# Substitutions in a minibinder designed against RsfS

The target is the ribosomal silencing factor RsfS from Epsilonproteobacteria, and the binder has 83 residues.

Target sequence: MGIEKRAKRIKEVIEDKKGENVEIIDTSKGDYFVDRVIVGTSLSDRHTAALLDHLKEKLKPEGEEFLKVQEGEEWIVIDLGDILIHLMTDAYRQKYRIEDFLKELMSGKNE

Starting binder: NSEEEMEKAVENVMKAVRKVKEKTGNEKVDDKTLKKIEKHLKKFYNIVGVETFKDLGLIDPILAPLFDEKELKEIKKLLKKLQ

Structure prediction before any mutation:
Amino acid sequence: MGIEKRAKRIKEVIEDKKGENVEIIDTSKGDYFVDRVIVGTSLSDRHTAALLDHLKEKLKPEGEEFLKVQEGEEWIVIDLGDILIHLMTDAYRQKYRIEDFLKELMSGKNE
Amino acid sequence: NSEEEMEKAVENVMKAVRKVKEKTGNEKVDDKTLKKIEKHLKKFYNIVGVETFKDLGLIDPILAPLFDEKELKEIKKLLKKLQ
Repeated sequence: MGIEKRAKRIKEVIEDKKGENVEIIDTSKGDYFVDRVIVGTSLSDRHTAALLDHLKEKLKPEGEEFLKVQEGEEWIVIDLGDILIHLMTDAYRQKYRIEDFLKELMSGKNE
Repeated sequence: NSEEEMEKAVENVMKAVRKVKEKTGNEKVDDKTLKKIEKHLKKFYNIVGVETFKDLGLIDPILAPLFDEKELKEIKKLLKKLQ
């Protein structure tokens, strides 16, 4: 399954468990360390953990390898090798502006 | 001035990163990767400002794909001492 289809599948799984404002950012233009970043908003610390469990339940049987999972209360980072997933409460998503950082990083590809 | 403040904040992260890379022998982080990390940290600082940049959680978007959990904890520990 190609990376674009895998990213869409991950988005669907997050949305199925009521993750909000799920965005896929194409980071494959050579100035970042993975090829896709997915950011989803959780409603609470408990919901953030539930999203992680749901992703493991749905994606591991489909062949995804969870190489690294970094668990905080309001922010979980999941490394699938070529895809990085951020699960964050709205407060953390607004504070750290990860999408803005990644989009600005990608806009400077013409160095 | 604000450029000097950014340079110092980014250099503190780079000192911690280099020390942990050297201690663990992390081969994923070569000199070219170190330059990319520094470039990305400067961009991140300019977006979020000094207070949010110094929050240890912010290095995860840049460092998480490059360092394991033990290394990330050590980087954060060293950075607290430098700040």

The target site combines a loop (D31 to F33), strands carrying K68, Q70, W75 and V77, and a largely helical stretch from Y92 to L105. All structures and binding effects here are computed, not measured. Each candidate is built on the best design so far, the current lead, and every substitution is in the binder.

## 1. K36→L, I47→W

In binder helix 2, K36 rests on target F33, and I47 on target R97, D100, F101 and E104. The candidate comes out behind in the prediction. Both replacements keep those partners, but binder H40 loses target F101, perhaps because the bulky tryptophan shifts the helix.

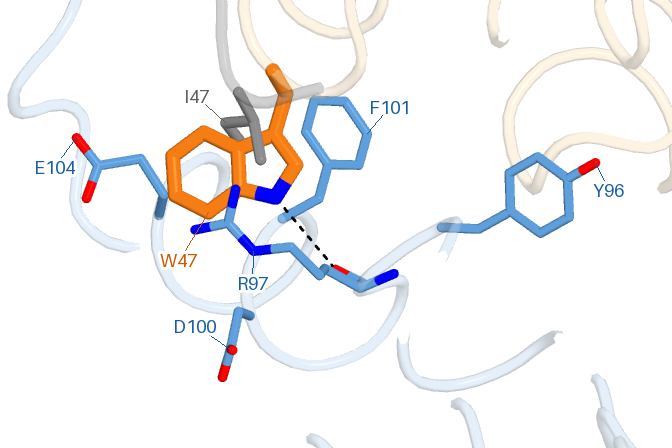
I47→W near target R97 and F101, with the old side chain gray, the new one orange and target residues blue. Each close-up shows one of several predicted models, with close polar atoms joined by dashes; the description keeps to bonds found in a majority of the models.

## 2. I47→M, L58→P

I47 lies against target F101 and its neighbors, while L58 in helix 4 has no lasting contact. The prediction is essentially unchanged. Methionine keeps all partners except target E104, suggesting that a flexible nonpolar chain is tolerated, and proline stays clear of the target.

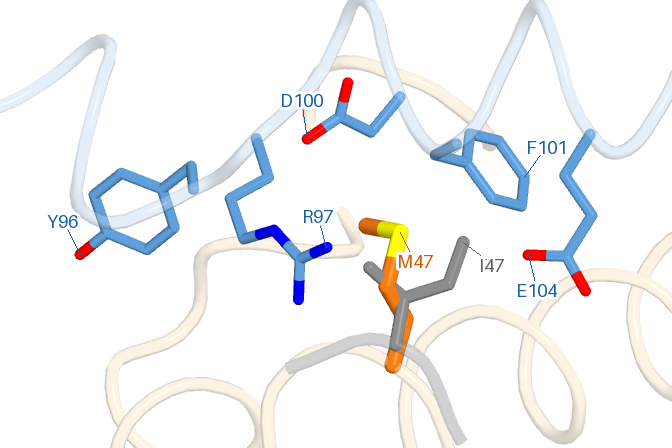
I47→M near target R97, D100 and F101.

## 3. I47→R, P65→A

I47 touches target R97 and F101, and P65 in helix 4 meets target F33. The pair is computed to be strongly unfavorable, with no reliable binding mode. Arginine may be repelled by R97, and alanine offers F33 less surface.

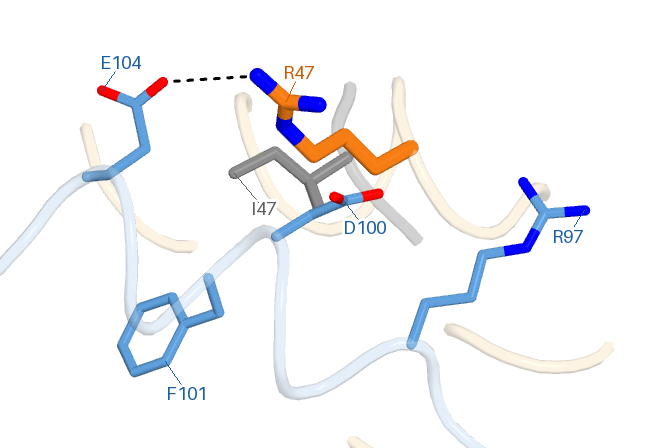
I47→R near target R97 and F101.

## 4. K39→I, L66→E, K76→Y

K39 forms a salt bridge with target D31, L66 covers target F33, and K76 grazes target Q70. This candidate falls far behind in the prediction. Its placement is uncertain, but removing an ion pair and putting a charge against an aromatic ring are plausible costs.

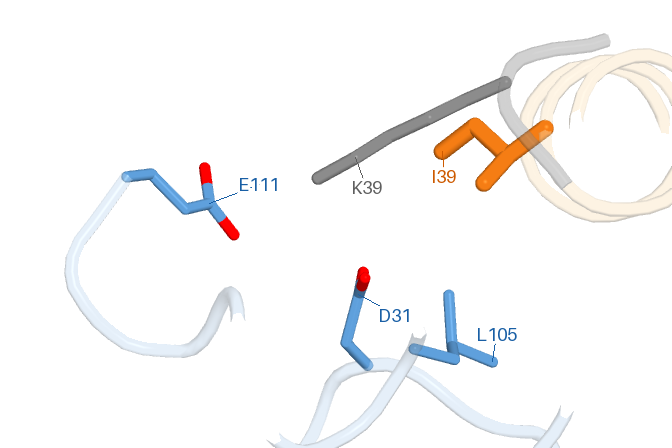
K39→I, overlaid on the earlier pose, near target D31 and L105.

## 5. H40→W, V48→D

H40 hydrogen-bonds to the target D31 backbone amid Y32, F33, F101 and L105, and V48 contacts target Y96. The computed effect is very unfavorable, and no clear pose emerges. Tryptophan may overfill the histidine's niche, while aspartate would be costly to bury.

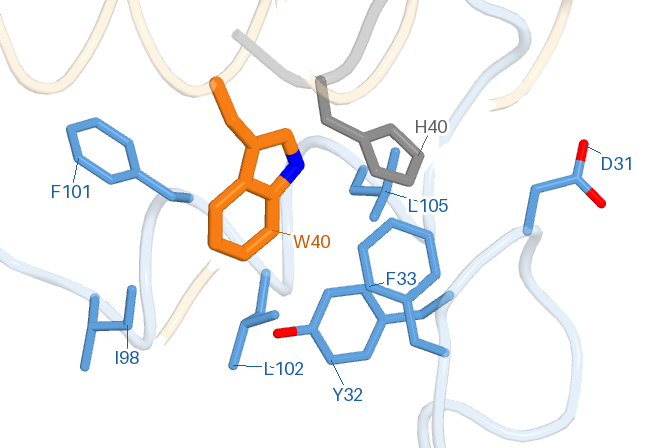
H40→W among target Y32, F33, F101 and L105.

## 6. D55→Q, L58→M, L66→F

D55 in helix 3 pairs with target K95 and hydrogen-bonds to Y96. Binder L58 has no regular partner, and L66 touches target F33. The prediction puts the candidate behind, without a dependable pose. Neutral glutamine cannot keep the salt bridge, which may contribute.

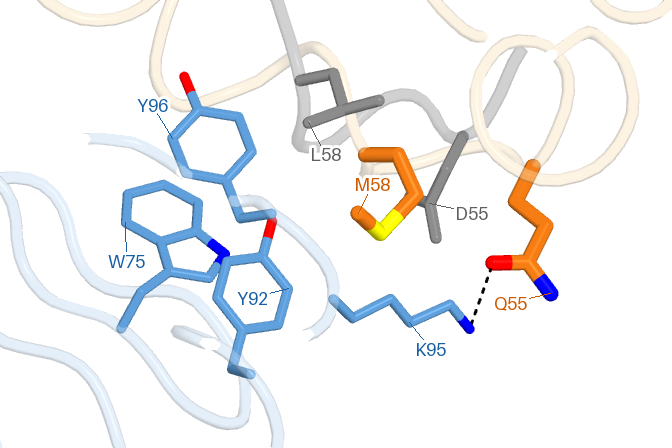
L58→M and D55→Q near target W75, K95 and Y96.

## 7. K43→Y, I47→W

K43 lies across target F101 and L105, one helical turn from binder I47, which also meets F101. The result is computed to be strongly unfavorable. The complex is poorly defined, possibly because two large rings crowd the same patch.

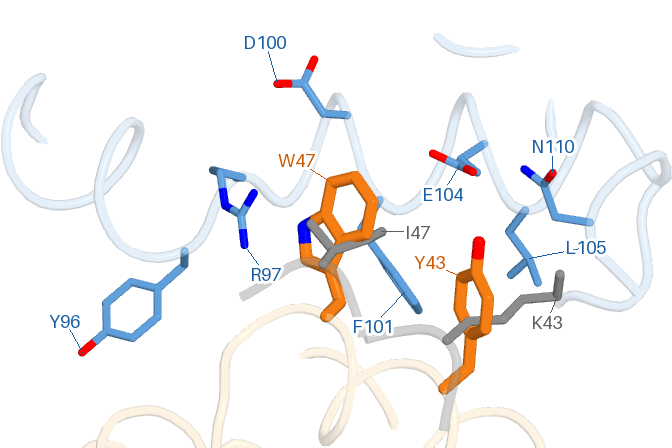
I47→W and K43→Y near target F101, E104 and L105.

## 8. I62→L, F67→S

I62 in helix 4 contacts target F101, and loop residue F67 bonds through its backbone to target K68. The candidate comes out level in the prediction. Both contacts persist, probably because leucine resembles isoleucine and a backbone bond needs no aromatic side chain.

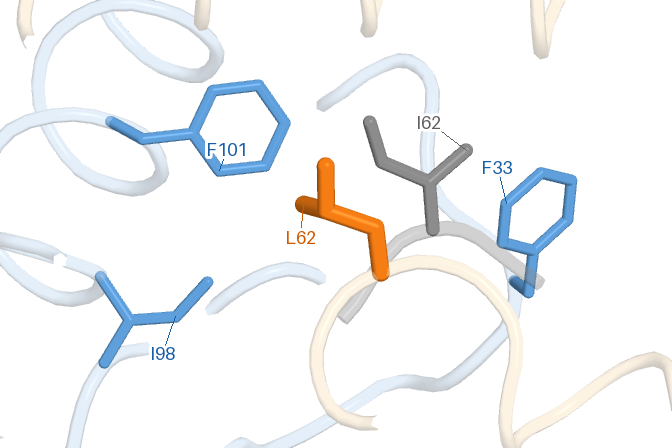
I62→L near target F33, I98 and F101.

## 9. K36→E, L66→M, D68→Y

K36 and L66 both rest on target F33, and binder D68 brushes target K68. The candidate lands far behind in the prediction, with no trustworthy pose. Glutamate near target D31 could introduce repulsion, although no substitution is isolated.

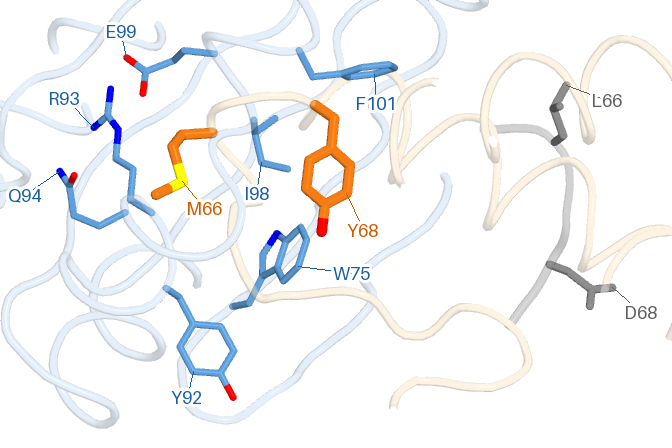
L66→M and D68→Y, overlaid on the earlier pose, with target W75, Y92 and I98.

## 10. D55→F, I62→Y, P65→L

D55 pairs with target K95, while I62 and P65 contact target F101 and F33, respectively. Together the substitutions are computed to be highly unfavorable, and the binder's position is unresolved. The lost salt bridge and added bulk may both matter.

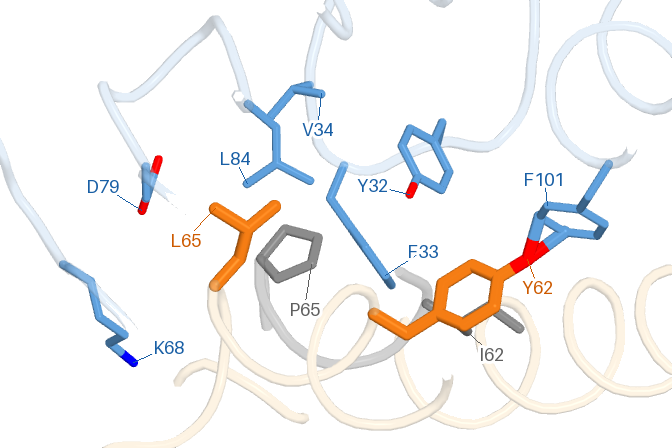
P65→L and I62→Y near target F33, L84 and F101.

## 11. F44→A, V48→P

In helix 2, F44 meets target F101 and V48 meets target Y96. The prediction places this candidate far behind, with no convincing complex. Alanine probably leaves a cavity, and proline may distort the helix.

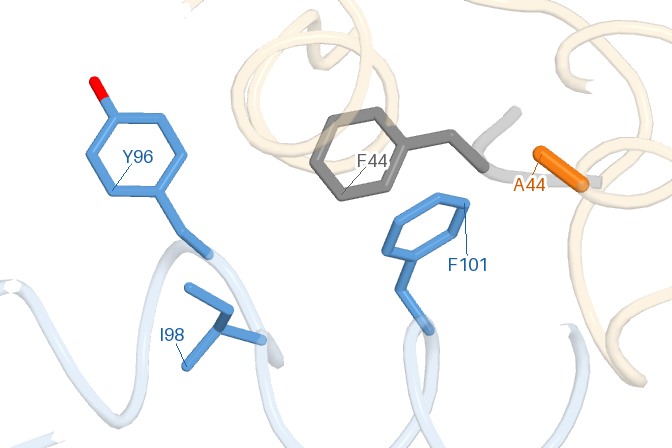
F44→A near target Y96, I98 and F101.

## 12. K36→P, I47→D, L66→V

K36 and L66 contact target F33, and I47 sits beside target D100, F101 and E104. The combination is computed to be very unfavorable, and no pose is well supported. Likely liabilities are a proline within helix 2 and an aspartate facing two acidic residues.

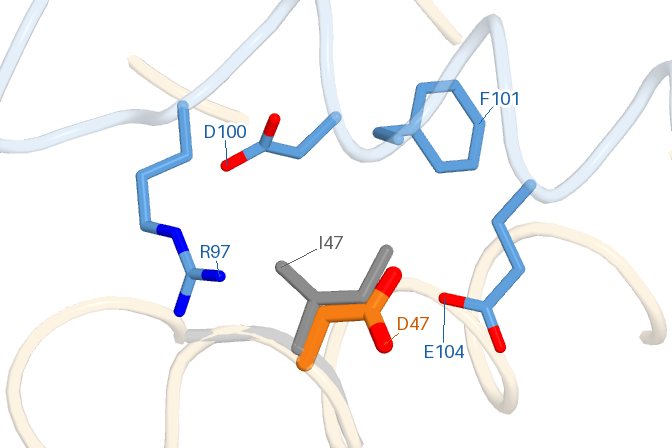
I47→D, overlaid on the earlier pose, near target D100, F101 and E104.

## 13. F44→Y, G57→V, P61→F

F44 contacts target F101. In helix 4, G57 has no stable partner, while P61 touches target W75 and I98 and bonds to Y32 through its backbone. The candidate comes out ahead in the prediction and becomes the current lead.

Tyrosine keeps F101 and adds a hydrogen bond to the target Y96 backbone. Valine reaches target W75 and Y96, and phenylalanine spans target W75, H86, I98 and F101. The gain may reflect both the new bond and fuller coverage of the aromatic surface.

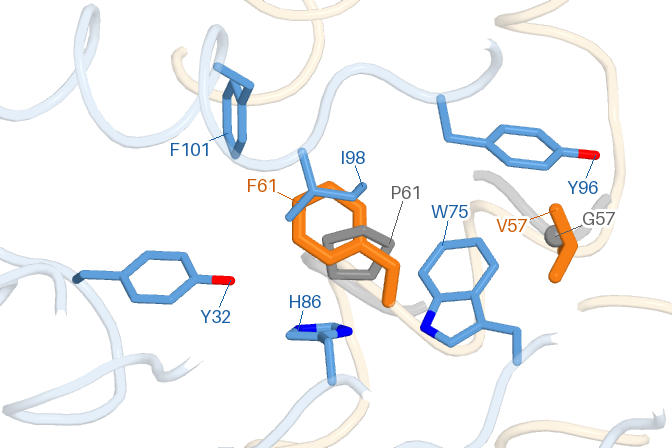
P61→F and G57→V near target W75, H86, Y96 and F101.

## 14. K36→A, Y44→F, A64→R

K36 touches target D31 and F33, Y44 bonds to the target Y96 backbone, and A64 makes a backbone bond to target K68. The computed outcome is strongly unfavorable. Arginine adds a hydrogen bond to target Q70, which apparently cannot offset losing the tyrosine's bond and alanine's retreat from D31.

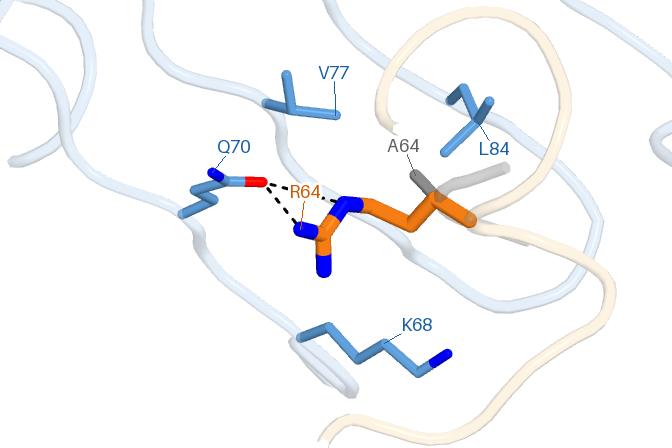
A64→R near target K68 and Q70.

## 15. K36→R, I47→V

K36 lies on target D31 and F33, and I47 on target R97, D100, F101 and E104. This pair comes out far ahead in the prediction and is carried into the current lead.

Arginine forms a salt bridge with D31, and valine keeps all of isoleucine's partners. Binder F61 moves from target H86, I98 and F101 toward Q70 and V77. The ion pair and a smaller side chain may let the binder settle better, though their contributions cannot be separated.

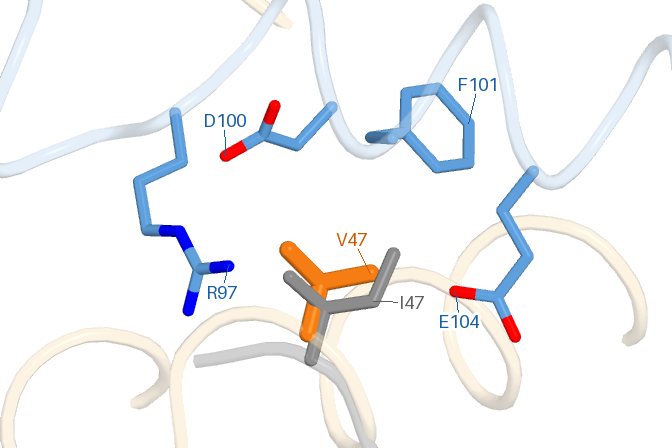
I47→V near target R97, D100, F101 and E104.

## 16. K43→I, E69→Q

K43 contacts target F101 and L105, while E69 in helix 5 only skims target K68. The computed effect is neutral, so neither is retained. Isoleucine adds target E104, but glutamine remains peripheral, and contacts gained and lost elsewhere may cancel.

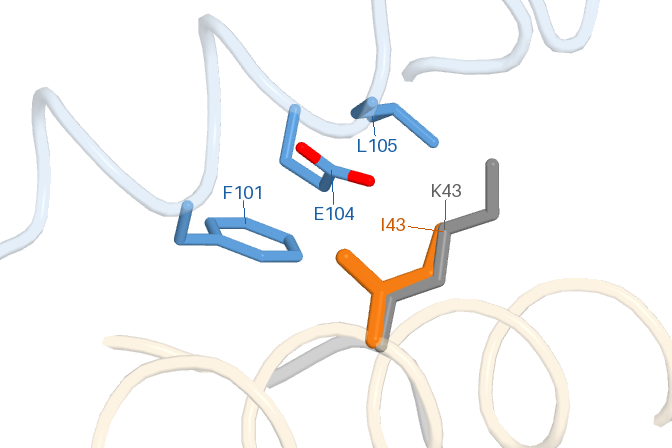
K43→I near target F101, E104 and L105.

## 17. K39→P, D55→N, D60→Q

K39 now just grazes target D31, D55 pairs with target K95, and D60 in helix 4 touches target Q70. The candidate drops far behind in the prediction. Asparagine keeps the bond to target Y96 but loses the salt bridge, and glutamine makes only glancing contacts. Proline may also disrupt helix 2.

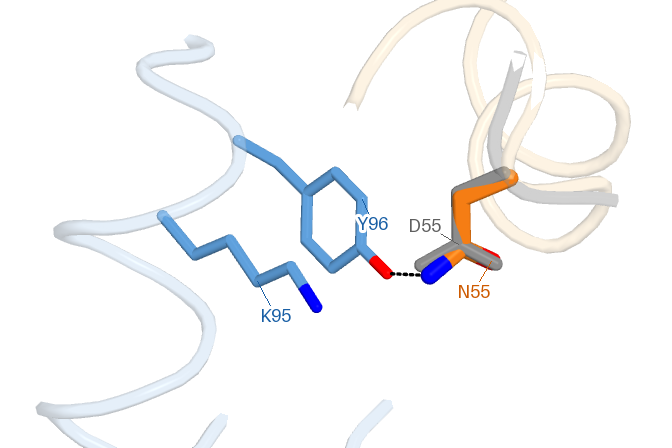
D55→N near target K95 and Y96.

## 18. D30→S, T52→V, F61→L

Loop residue D30 has no consistent contact, T52 rests on target K95 and Y96, and F61 spans target Q70, W75 and V77. The set is computed to be very unfavorable. Serine remains unengaged and valine keeps threonine's partners, but leucine reaches only W75, making the lost ring the likeliest cause.

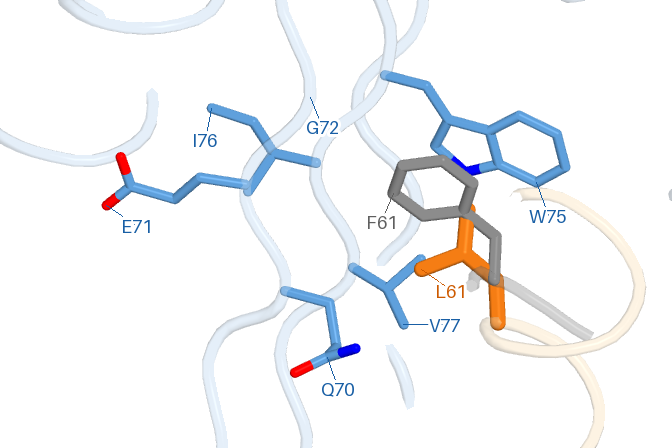
F61→L near target Q70, W75 and V77.

## 19. K43→I, L58→F, D60→Q

K43 contacts target F101 and L105, L58 now touches target W75 and Y96, and D60 meets target Q70. The prediction puts this candidate ahead, and all three substitutions are kept.

Isoleucine adds target E104, glutamine hydrogen-bonds to the target E71 backbone, and phenylalanine only brushes W75. Glutamine's longer reach may help, but candidate 17 carries it without that bond, and candidate 16 gains nothing with K43→I. The benefit may therefore depend on the combination.

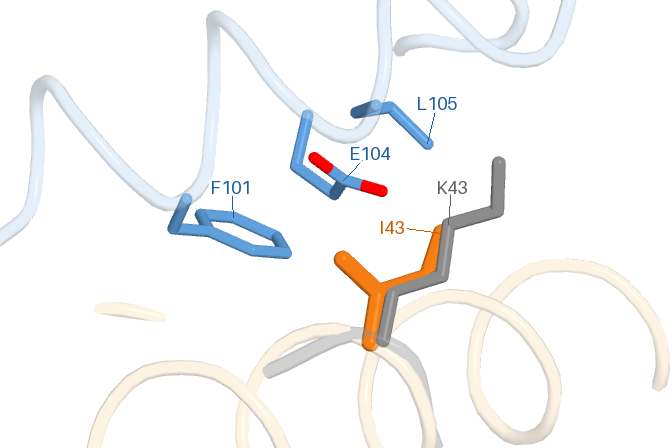
K43→I beside target F101, E104 and L105.

## Final design and target preferences

Candidate 19 is the best overall, far ahead of the start in the prediction and with a confidently modelled interface. It carries K36→R, K43→I, F44→Y, I47→V, G57→V, L58→F, D60→Q and P61→F.

Final binder: NSEEEMEKAVENVMKAVRKVKEKTGNEKVDDKTLKRIEKHLKIYYNVVGVETFKDLVFIQFILAPLFDEKELKEIKKLLKKLQ

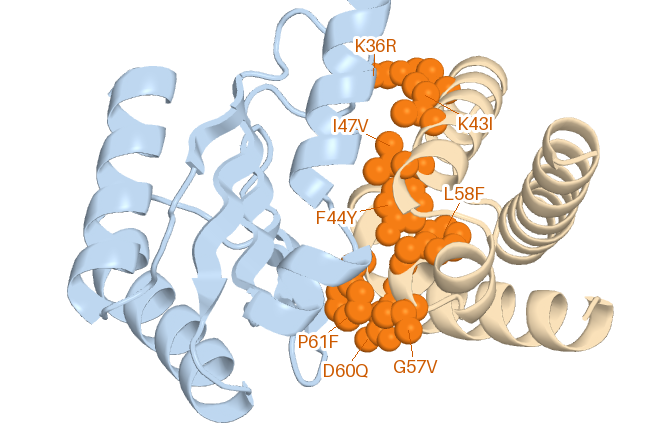
The final complex, with the target pale blue, the binder pale orange and substituted side chains as orange spheres.

Because substitutions come in groups, individual preferences are inferred. Along helix 2, the predictions favor R36 beside target D31, H40 against the target loop, and Y44 bonding to the target Y96 backbone. Modest nonpolar side chains suit binder positions 43, 47 and 48, facing target F101 and Y96.

Elsewhere, they favor an acid at binder position 55 for target K95, valine at 57 and an aromatic ring at 61 over target W75, and Q60 reaching the target E71 backbone. Binder I62, P65 and L66 supply nonpolar packing, while positions 64 and 67 hold target K68 through their backbones.

The predictions argue against prolines in helix 2, tryptophan at binder positions 40 or 47, charges at 47, 48 or 66, and removing the charge at 55.